Substitutions in a minibinder against an Aquimarina sigma-70 factor

The target is the RNA polymerase sigma-70 factor from Aquimarina.

Target sequence: MTRDQEDIVLWEKLKKGDHKSLEILFLRYYDHLLALANSYLNNDDAEEVISDVFFQLWFKKEQINIRVSLKVYLYKATRNRCLNIIKHNKKKDEKIRSISEYNLHQDNDQPDQLLIYEQTKKQLEVFIEELPLQCKTVFRLSRYDDLSHKEISEILDISVHTVNTQMYRALKYLKSKLPLVNHALDL

Starting binder sequence: MVEVIEAEVDPDGDPLARLKLTLPDGRSVRALVIQRPDSPEIYVFYMGDPTPEERELLRRAAEEVVRAA

In silico complex, binder last:
Amino acid sequence: MTRDQEDIVLWEKLKKGDHKSLEILFLRYYDHLLALANSYLNNDDAEEVISDVFFQLWFKKEQINIRVSLKVYLYKATRNRCLNIIKHNKKKDEKIRSISEYNLHQDNDQPDQLLIYEQTKKQLEVFIEELPLQCKTVFRLSRYDDLSHKEISEILDISVHTVNTQMYRALKYLKSKLPLVNHALDL
Amino acid sequence: MVEVIEAEVDPDGDPLARLKLTLPDGRSVRALVIQRPDSPEIYVFYMGDPTPEERELLRRAAEEVVRAA
Repeated sequence: MTRDQEDIVLWEKLKKGDHKSLEILFLRYYDHLLALANSYLNNDDAEEVISDVFFQLWFKKEQINIRVSLKVYLYKATRNRCLNIIKHNKKKDEKIRSISEYNLHQDNDQPDQLLIYEQTKKQLEVFIEELPLQCKTVFRLSRYDDLSHKEISEILDISVHTVNTQMYRALKYLKSKLPLVNHALDL
Repeated sequence: MVEVIEAEVDPDGDPLARLKLTLPDGRSVRALVIQRPDSPEIYVFYMGDPTPEERELLRRAAEEVVRAA
């Protein structure tokens, strides 16, 4: 059974009040949605967005018509909520976006395993963060979230041609910055 | 040890409550409290991946908030 087919089954159970299906969907998508939200917001605000998305999914389950792409719905709801928060923050007292320090919580340093791969991966993340927001978002959704370019176009409200162009720009930039990046991306 | 930082409780709602709690180690956990109309029991849905011991602490705190509301 494909992931999309499993999501349809879980959604139908959730609509009938099965809170276990909600938990399975949450565990499936939490890290991915949090990563998307963190591209817009600090980690505390991003976690609040994820909470709101799943709260609304459960609260409005009888009104929401999701037949084919629960994944796209969740990503789009997350992005839209992030944008609304940014809009309200800009209106009043703009908190300087504090980059979440929580992204550096990995502590598996072994003295004899300081791998060139790990250093290259960290450097790749630095250059990915330098990409313009839309370009960075398209690249991450395609490479880390296993989303098709058509799905990304629906999530971001842009054309598939724009998705293709942004992917090209991201890859061109990354290749120019890290000649070894091709080895990391061939995974 | 668990402290409730934020609580939005709707006694007539589904979900019944929306919480932000602090674990003893300082980590924050967001939770939804769900109650079926035909059951007095609550189900607490934790965002993140708290351990079974942490879930029990969070559940007790969530039950107190809902009971007080």

All structures and binding effects described here are computed predictions, not measurements.

1. R18S+L32I is a probable impairment of predicted binding. The binder gives up a long, positive side chain on its second strand and takes a beta-branched one on its third. Neither version has a reliable placement on the target, so contacts cannot explain the difference. The starting sequence remains the working design.

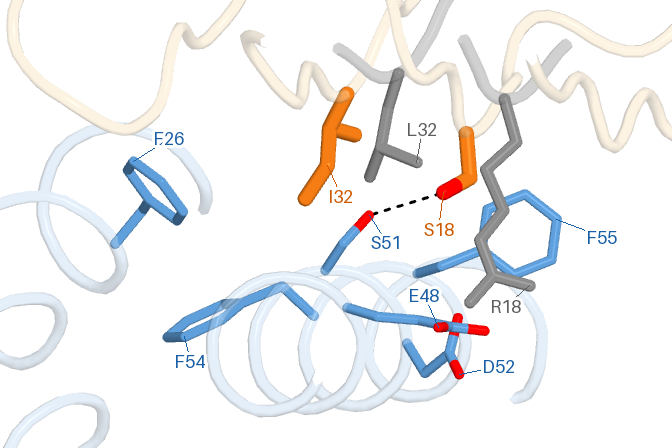
R18S+L32I near target Glu48, Asp52, Phe54 and Phe55, with old side chains in gray, new ones in orange and target residues in blue. The close-ups each come from a single predicted structure, whose polar contacts are dashed; the text goes by what most predictions agree on, which may be fewer bonds.

2. For M1G+D10N, the computed verdict is a greatly improved binder. The complex now takes a definite arrangement, in which binder Asn10, on the first strand, rests against target Phe59, while Gly1 makes no lasting contact. Removing a negative charge beside an aromatic ring plausibly helps, although the two substitutions are not tested apart. Both enter the working design.

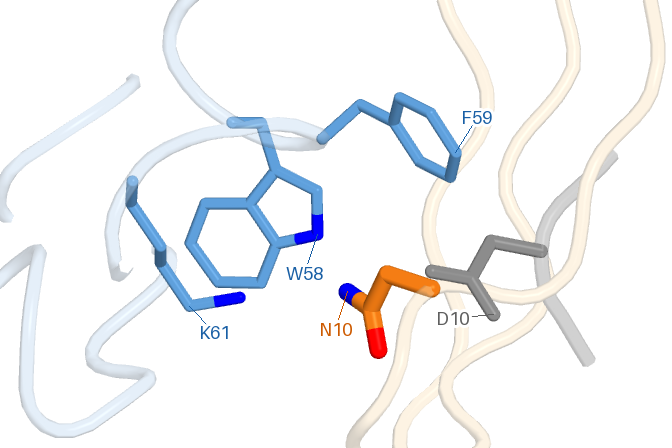
D10N near target Trp58, Phe59 and Lys61, with the old binder laid onto the new pose.

3. The L16I+L57E variant is predicted to bind more strongly than the working design. On the binder's second strand, Ile16 meets target Phe55, Trp58 and Phe59, just as leucine does. Position 57, in the binder's helix, has no persistent partner in either form. Isoleucine may fit the aromatic patch better, but the unchanged contacts leave the cause open. Both substitutions are kept.

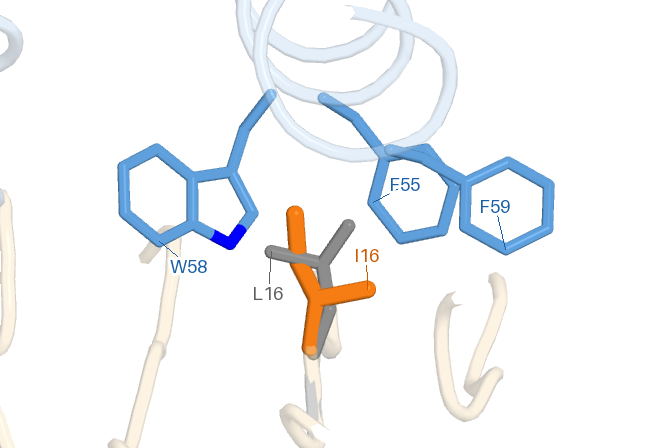
L16I beside target Phe55, Trp58 and Phe59.

4. Introduced into the binder, I5N+G48K severely compromises the expected affinity. Beforehand, Ile5 on the first strand grazes target Glu48, and loop residue Gly48 grazes target Tyr30 and Glu47. Afterward, the binder cannot be placed with confidence. Lysine may crowd a loop suited to glycine, or asparagine may weaken the strand. Neither is retained.

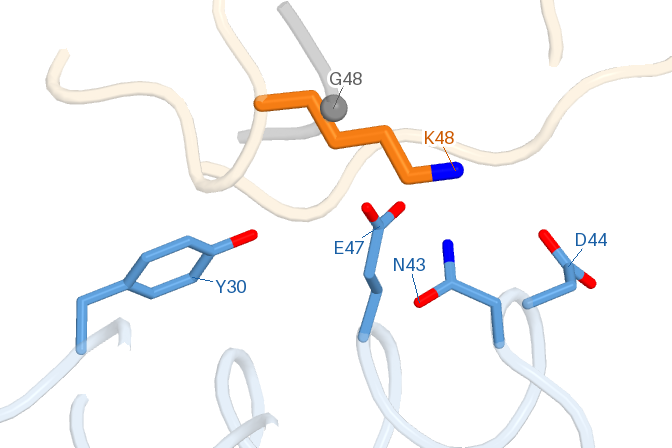
G48K near target Tyr30, Asp44 and Glu47, with the variant laid onto the earlier design's pose.

5. With E6H+I16H+R36Q, modelled binding deteriorates sharply. Binder His6 still lies against target Phe55, and His16 keeps the aromatic neighbours of Ile16 while adding a hydrogen bond to target Trp58. Loop residue Gln36 hydrogen-bonds to the backbone of target Gly17, which Arg36 only brushes, but binder Glu8 loses target Phe55. The new bonds may fail to repay the cost of putting polar histidine in a hydrophobic patch. The variant is discarded.

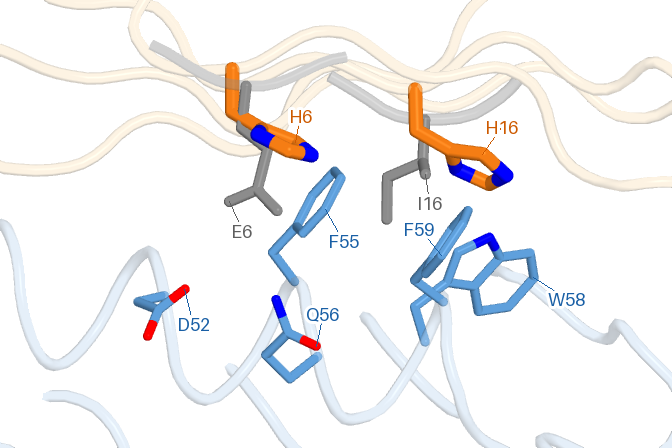
I16H+E6H near target Asp52, Phe55, Trp58 and Phe59.

6. D12G+K20F is a probable large impairment in the modelled complex. Gly12 removes a binder loop charge that sits unfavorably near target Glu62. On the second strand, however, the salt bridge from Lys20 to target Asp44 gives way to a glancing phenylalanine contact, and binder Arg30 loses its bridge to target Glu47. Weaker charge pairing or a looser loop could account for the result. The working design is unchanged.

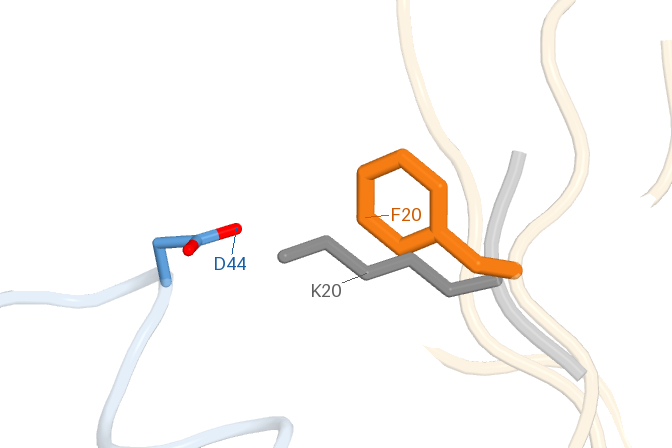
K20F beside target Asp44.

7. For E8M+F45D, the predicted verdict is a badly impaired binder. In the working design, Glu8 on the first strand lies against target Phe55 and Phe59, and Phe45 on the fourth covers target Leu22 and Glu23. The variant has no dependable binding mode. Aspartate would remove nonpolar surface and bring a like charge toward Glu23, a plausible cause, though Met8 may contribute. Both are dropped.

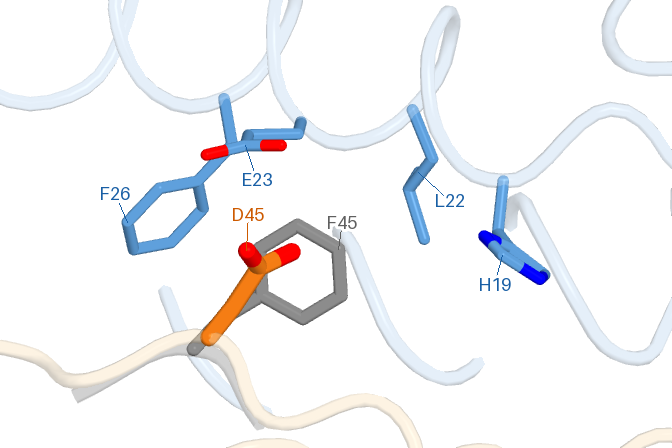
F45D near target His19, Leu22, Glu23 and Phe26.

8. The E6V+E8Y variant is expected to bind far more weakly than the working design. Both of these first-strand glutamates touch target Phe55, with Glu6 also near the like-charged target Asp52 and Glu8 reaching target Phe59. Although more hydrophobic residues might seem suited to these rings, the variant finds no well-defined position. The earlier contacts do not explain why, and the pair is set aside.

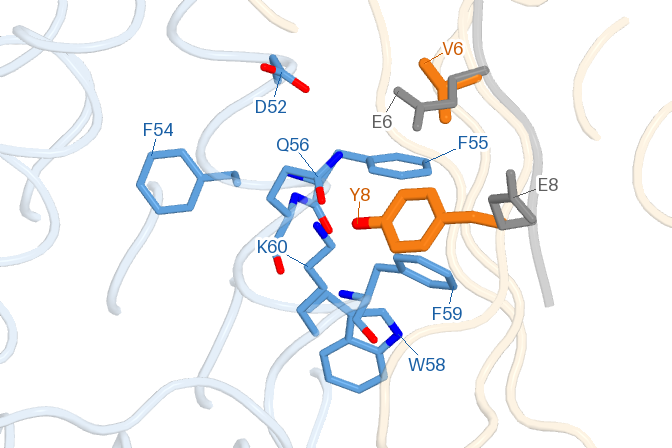
E8Y+E6V near target Asp52, Phe55 and Phe59, with the variant laid onto the earlier design's pose.

9. Introducing D12S+L32D leaves the computed affinity heavily compromised. Serine removes the binder's charge near target Glu62, while aspartate replaces Leu32, which nestles against target Phe54 and Phe55. No reliable complex results. Burying a carboxylate against those rings is the likelier problem. Neither substitution is carried forward.

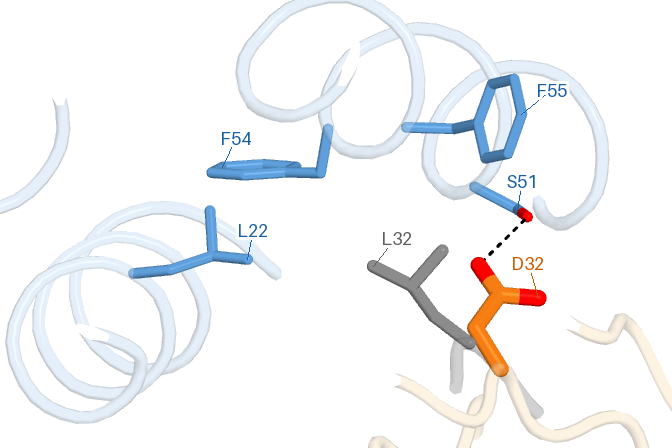
L32D near target Leu22, Ser51, Phe54 and Phe55.

10. With E6I+L32F, predicted binding falls far below that of the working design. Binder Ile6 sheds the charge near target Asp52 but now only skims Phe55. Binder Phe32 keeps target Phe54 and Phe55 and extends to Leu22 and Trp58, while binder Ile34 loses target His19. The wider reach may come at the expense of the surrounding fit, or isoleucine may suit position 6 poorly. The variant is not kept.

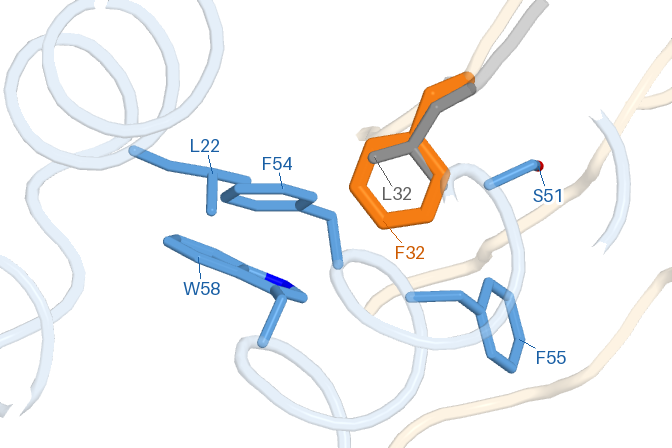
L32F among target Leu22, Phe54, Phe55 and Trp58.

11. I16L+M47P is a probable severe impairment of computed binding. Binder Met47, on the fourth strand, lies against target Phe26, Tyr30 and Ser51, and Ile16 occupies the aromatic patch; the variant has no settled placement. Leu16 is compatible with a defined complex in round 2, so suspicion falls mainly on proline, which shortens the side chain and can disrupt a strand. The working design stands.

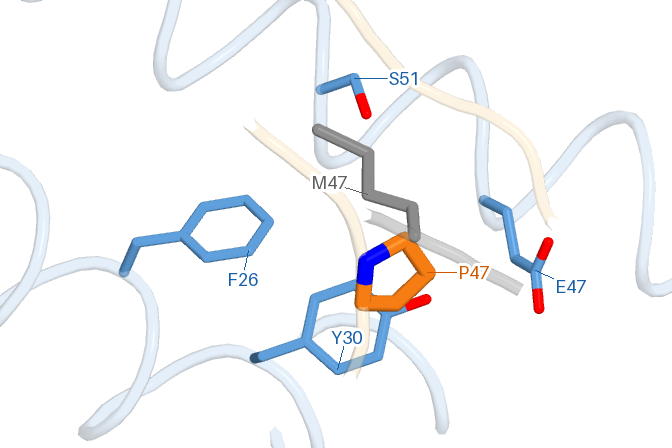
M47P near target Phe26, Tyr30, Glu47 and Ser51.

12. For E6Q+S28V+R36P, the modelled verdict is an improved binder. Binder Gln6 preserves the contact with target Phe55 without a negative charge beside Asp52. On the third strand, Val28 sits against target Asp44, whereas serine only brushes Asp44 and Glu47. Binder Pro36 trades arginine's faint contact with target Gly17 for packing against His19. Less repulsion and a closer fit may together outweigh the loss of the salt bridge from binder Lys20 to target Asp44, which also suggests that this bridge alone does not explain round 6. All three join the working design.

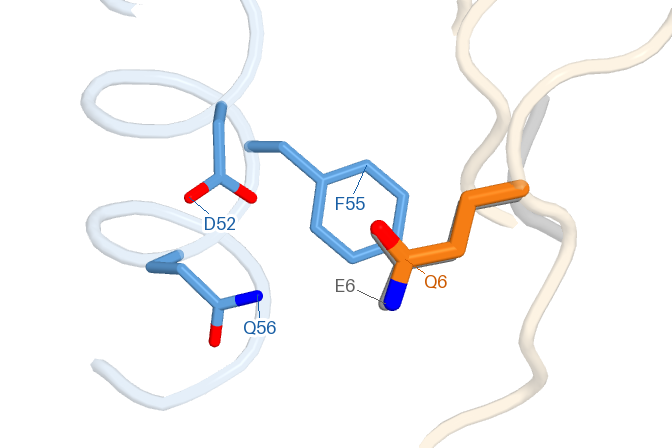
E6Q beside target Asp52, Phe55 and Gln56.

13. The D12S+S39E+D49N variant is predicted to bind about as strongly as the working design. All three positions lie in binder loops. Ser12 removes the like charge near target Glu62, Glu39 gains a marginal contact with target His19, and position 49 has no steady partner before or after. The tolerance of Ser12 here points further to L32D as the liability in round 9. These substitutions are not adopted.

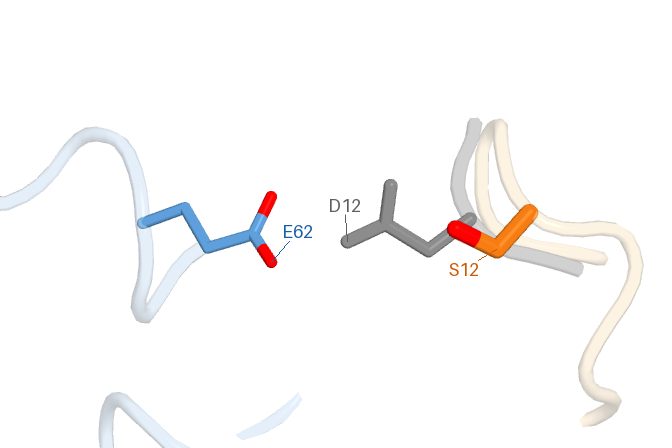
D12S beside target Glu62.

14. Introduced together, E8R+L32F+P37I roughly conserve the expected affinity. Binder Arg8 retains target Phe55 and Phe59, Phe32 keeps target Phe54 but exchanges Phe55 for Leu22 and Phe26, and loop residue Ile37 loses proline's contact with target Gly17. Elsewhere, binder Met47 gains target Glu47 and Ile50, and the Gly48 backbone hydrogen-bonds to target Tyr30. Against this, binder Arg18 loses its hydrogen bond to the target Glu48 backbone, and Arg30 its salt bridge to target Glu47. Gains and losses appear to cancel, and the working design stays.

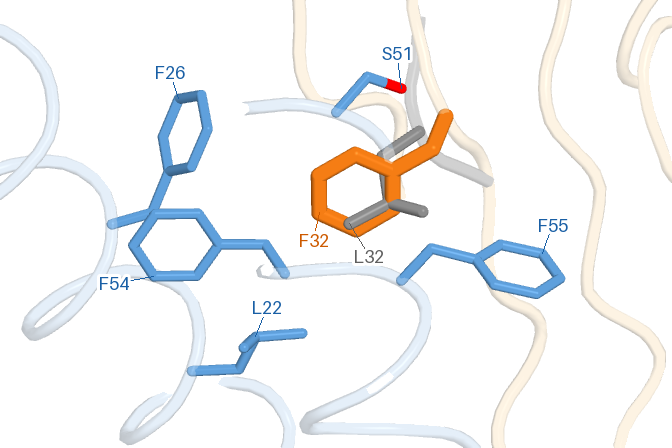
L32F among target Leu22, Phe26, Phe54 and Phe55.

15. With I5T+Y43V+F45Y, computed binding deteriorates. Binder Thr5 loses a light contact with target Glu48, while Val43 on the fourth strand still meets target His19. Binder Tyr45 keeps target Leu22, Glu23 and Phe26 and adds a hydrogen bond to the His19 backbone. Binder Pro37, Met47 and Gly48 gain contacts with target Trp58, Glu47 and Tyr30, respectively. However, binder Arg30 loses its bonds to the target Asp44 backbone and Glu47, and Ile34 leaves target His19. These losses may outweigh the additions, and the variant is rejected.

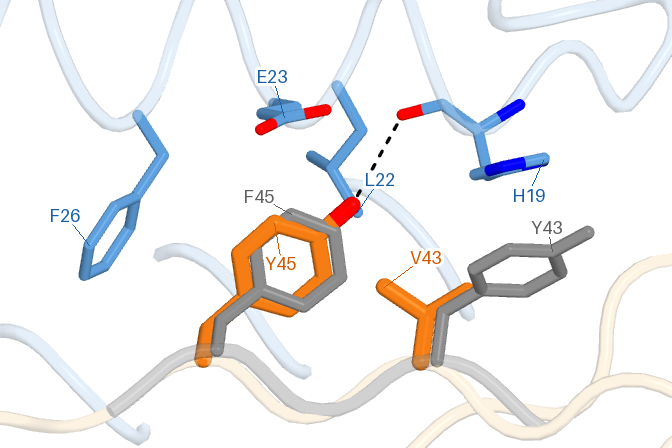
F45Y+Y43V near target His19, Leu22, Glu23 and Phe26.

The best design overall comes from round 12. It carries M1G+E6Q+D10N+L16I+S28V+R36P+L57E and is predicted to bind far better than the starting sequence.

Final binder sequence: GVEVIQAEVNPDGDPIARLKLTLPDGRVVRALVIQPPDSPEIYVFYMGDPTPEEREELRRAAEEVVRAA

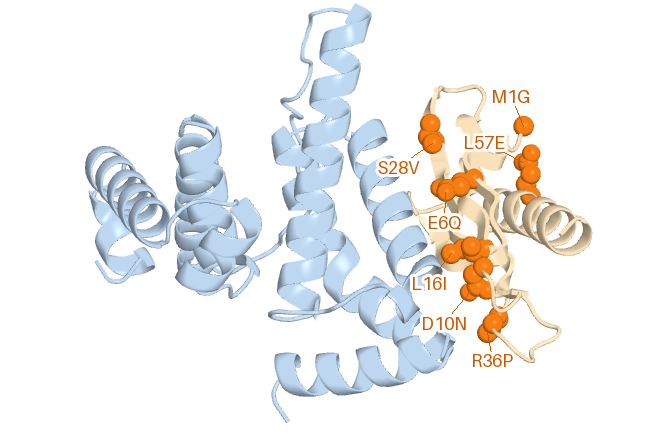
The final complex, with the target in pale blue, the binder in pale orange and side chains that differ from the start as orange spheres.

The predictions favor a binder that lays nonpolar strand residues across the target's helices. Binder Ile16, Leu32 and Ile34 cover the aromatic patch of target Phe54, Phe55, Trp58 and Phe59, with Gln6, Glu8 and Asn10 alongside. Neutral amides at positions 6 and 10 accompany improvements, though neither is tested alone. Binder Phe45 and Met47 supply large hydrophobic side chains for target Leu22, Phe26 and Tyr30, while Ile34, Pro36 and Tyr43 gather around target His19. The acidic stretch of target Asp44, Glu47, Glu48 and Asp52 is matched by long, positive side chains, binder Arg18 and Arg30, with the compact Val28 against Asp44.

The predictions disfavor variants with aspartate at binder position 32 or 45, histidine at 16, proline at 47 or lysine at 48, as well as those that put valine or isoleucine at 6 or replace Ile5, Arg18 or Lys20. Each warning is an inference from combined substitutions. An extra hydrogen bond or a larger ring does not guarantee better predicted binding, which appears to depend on keeping hydrophobic fit and charge pairing together.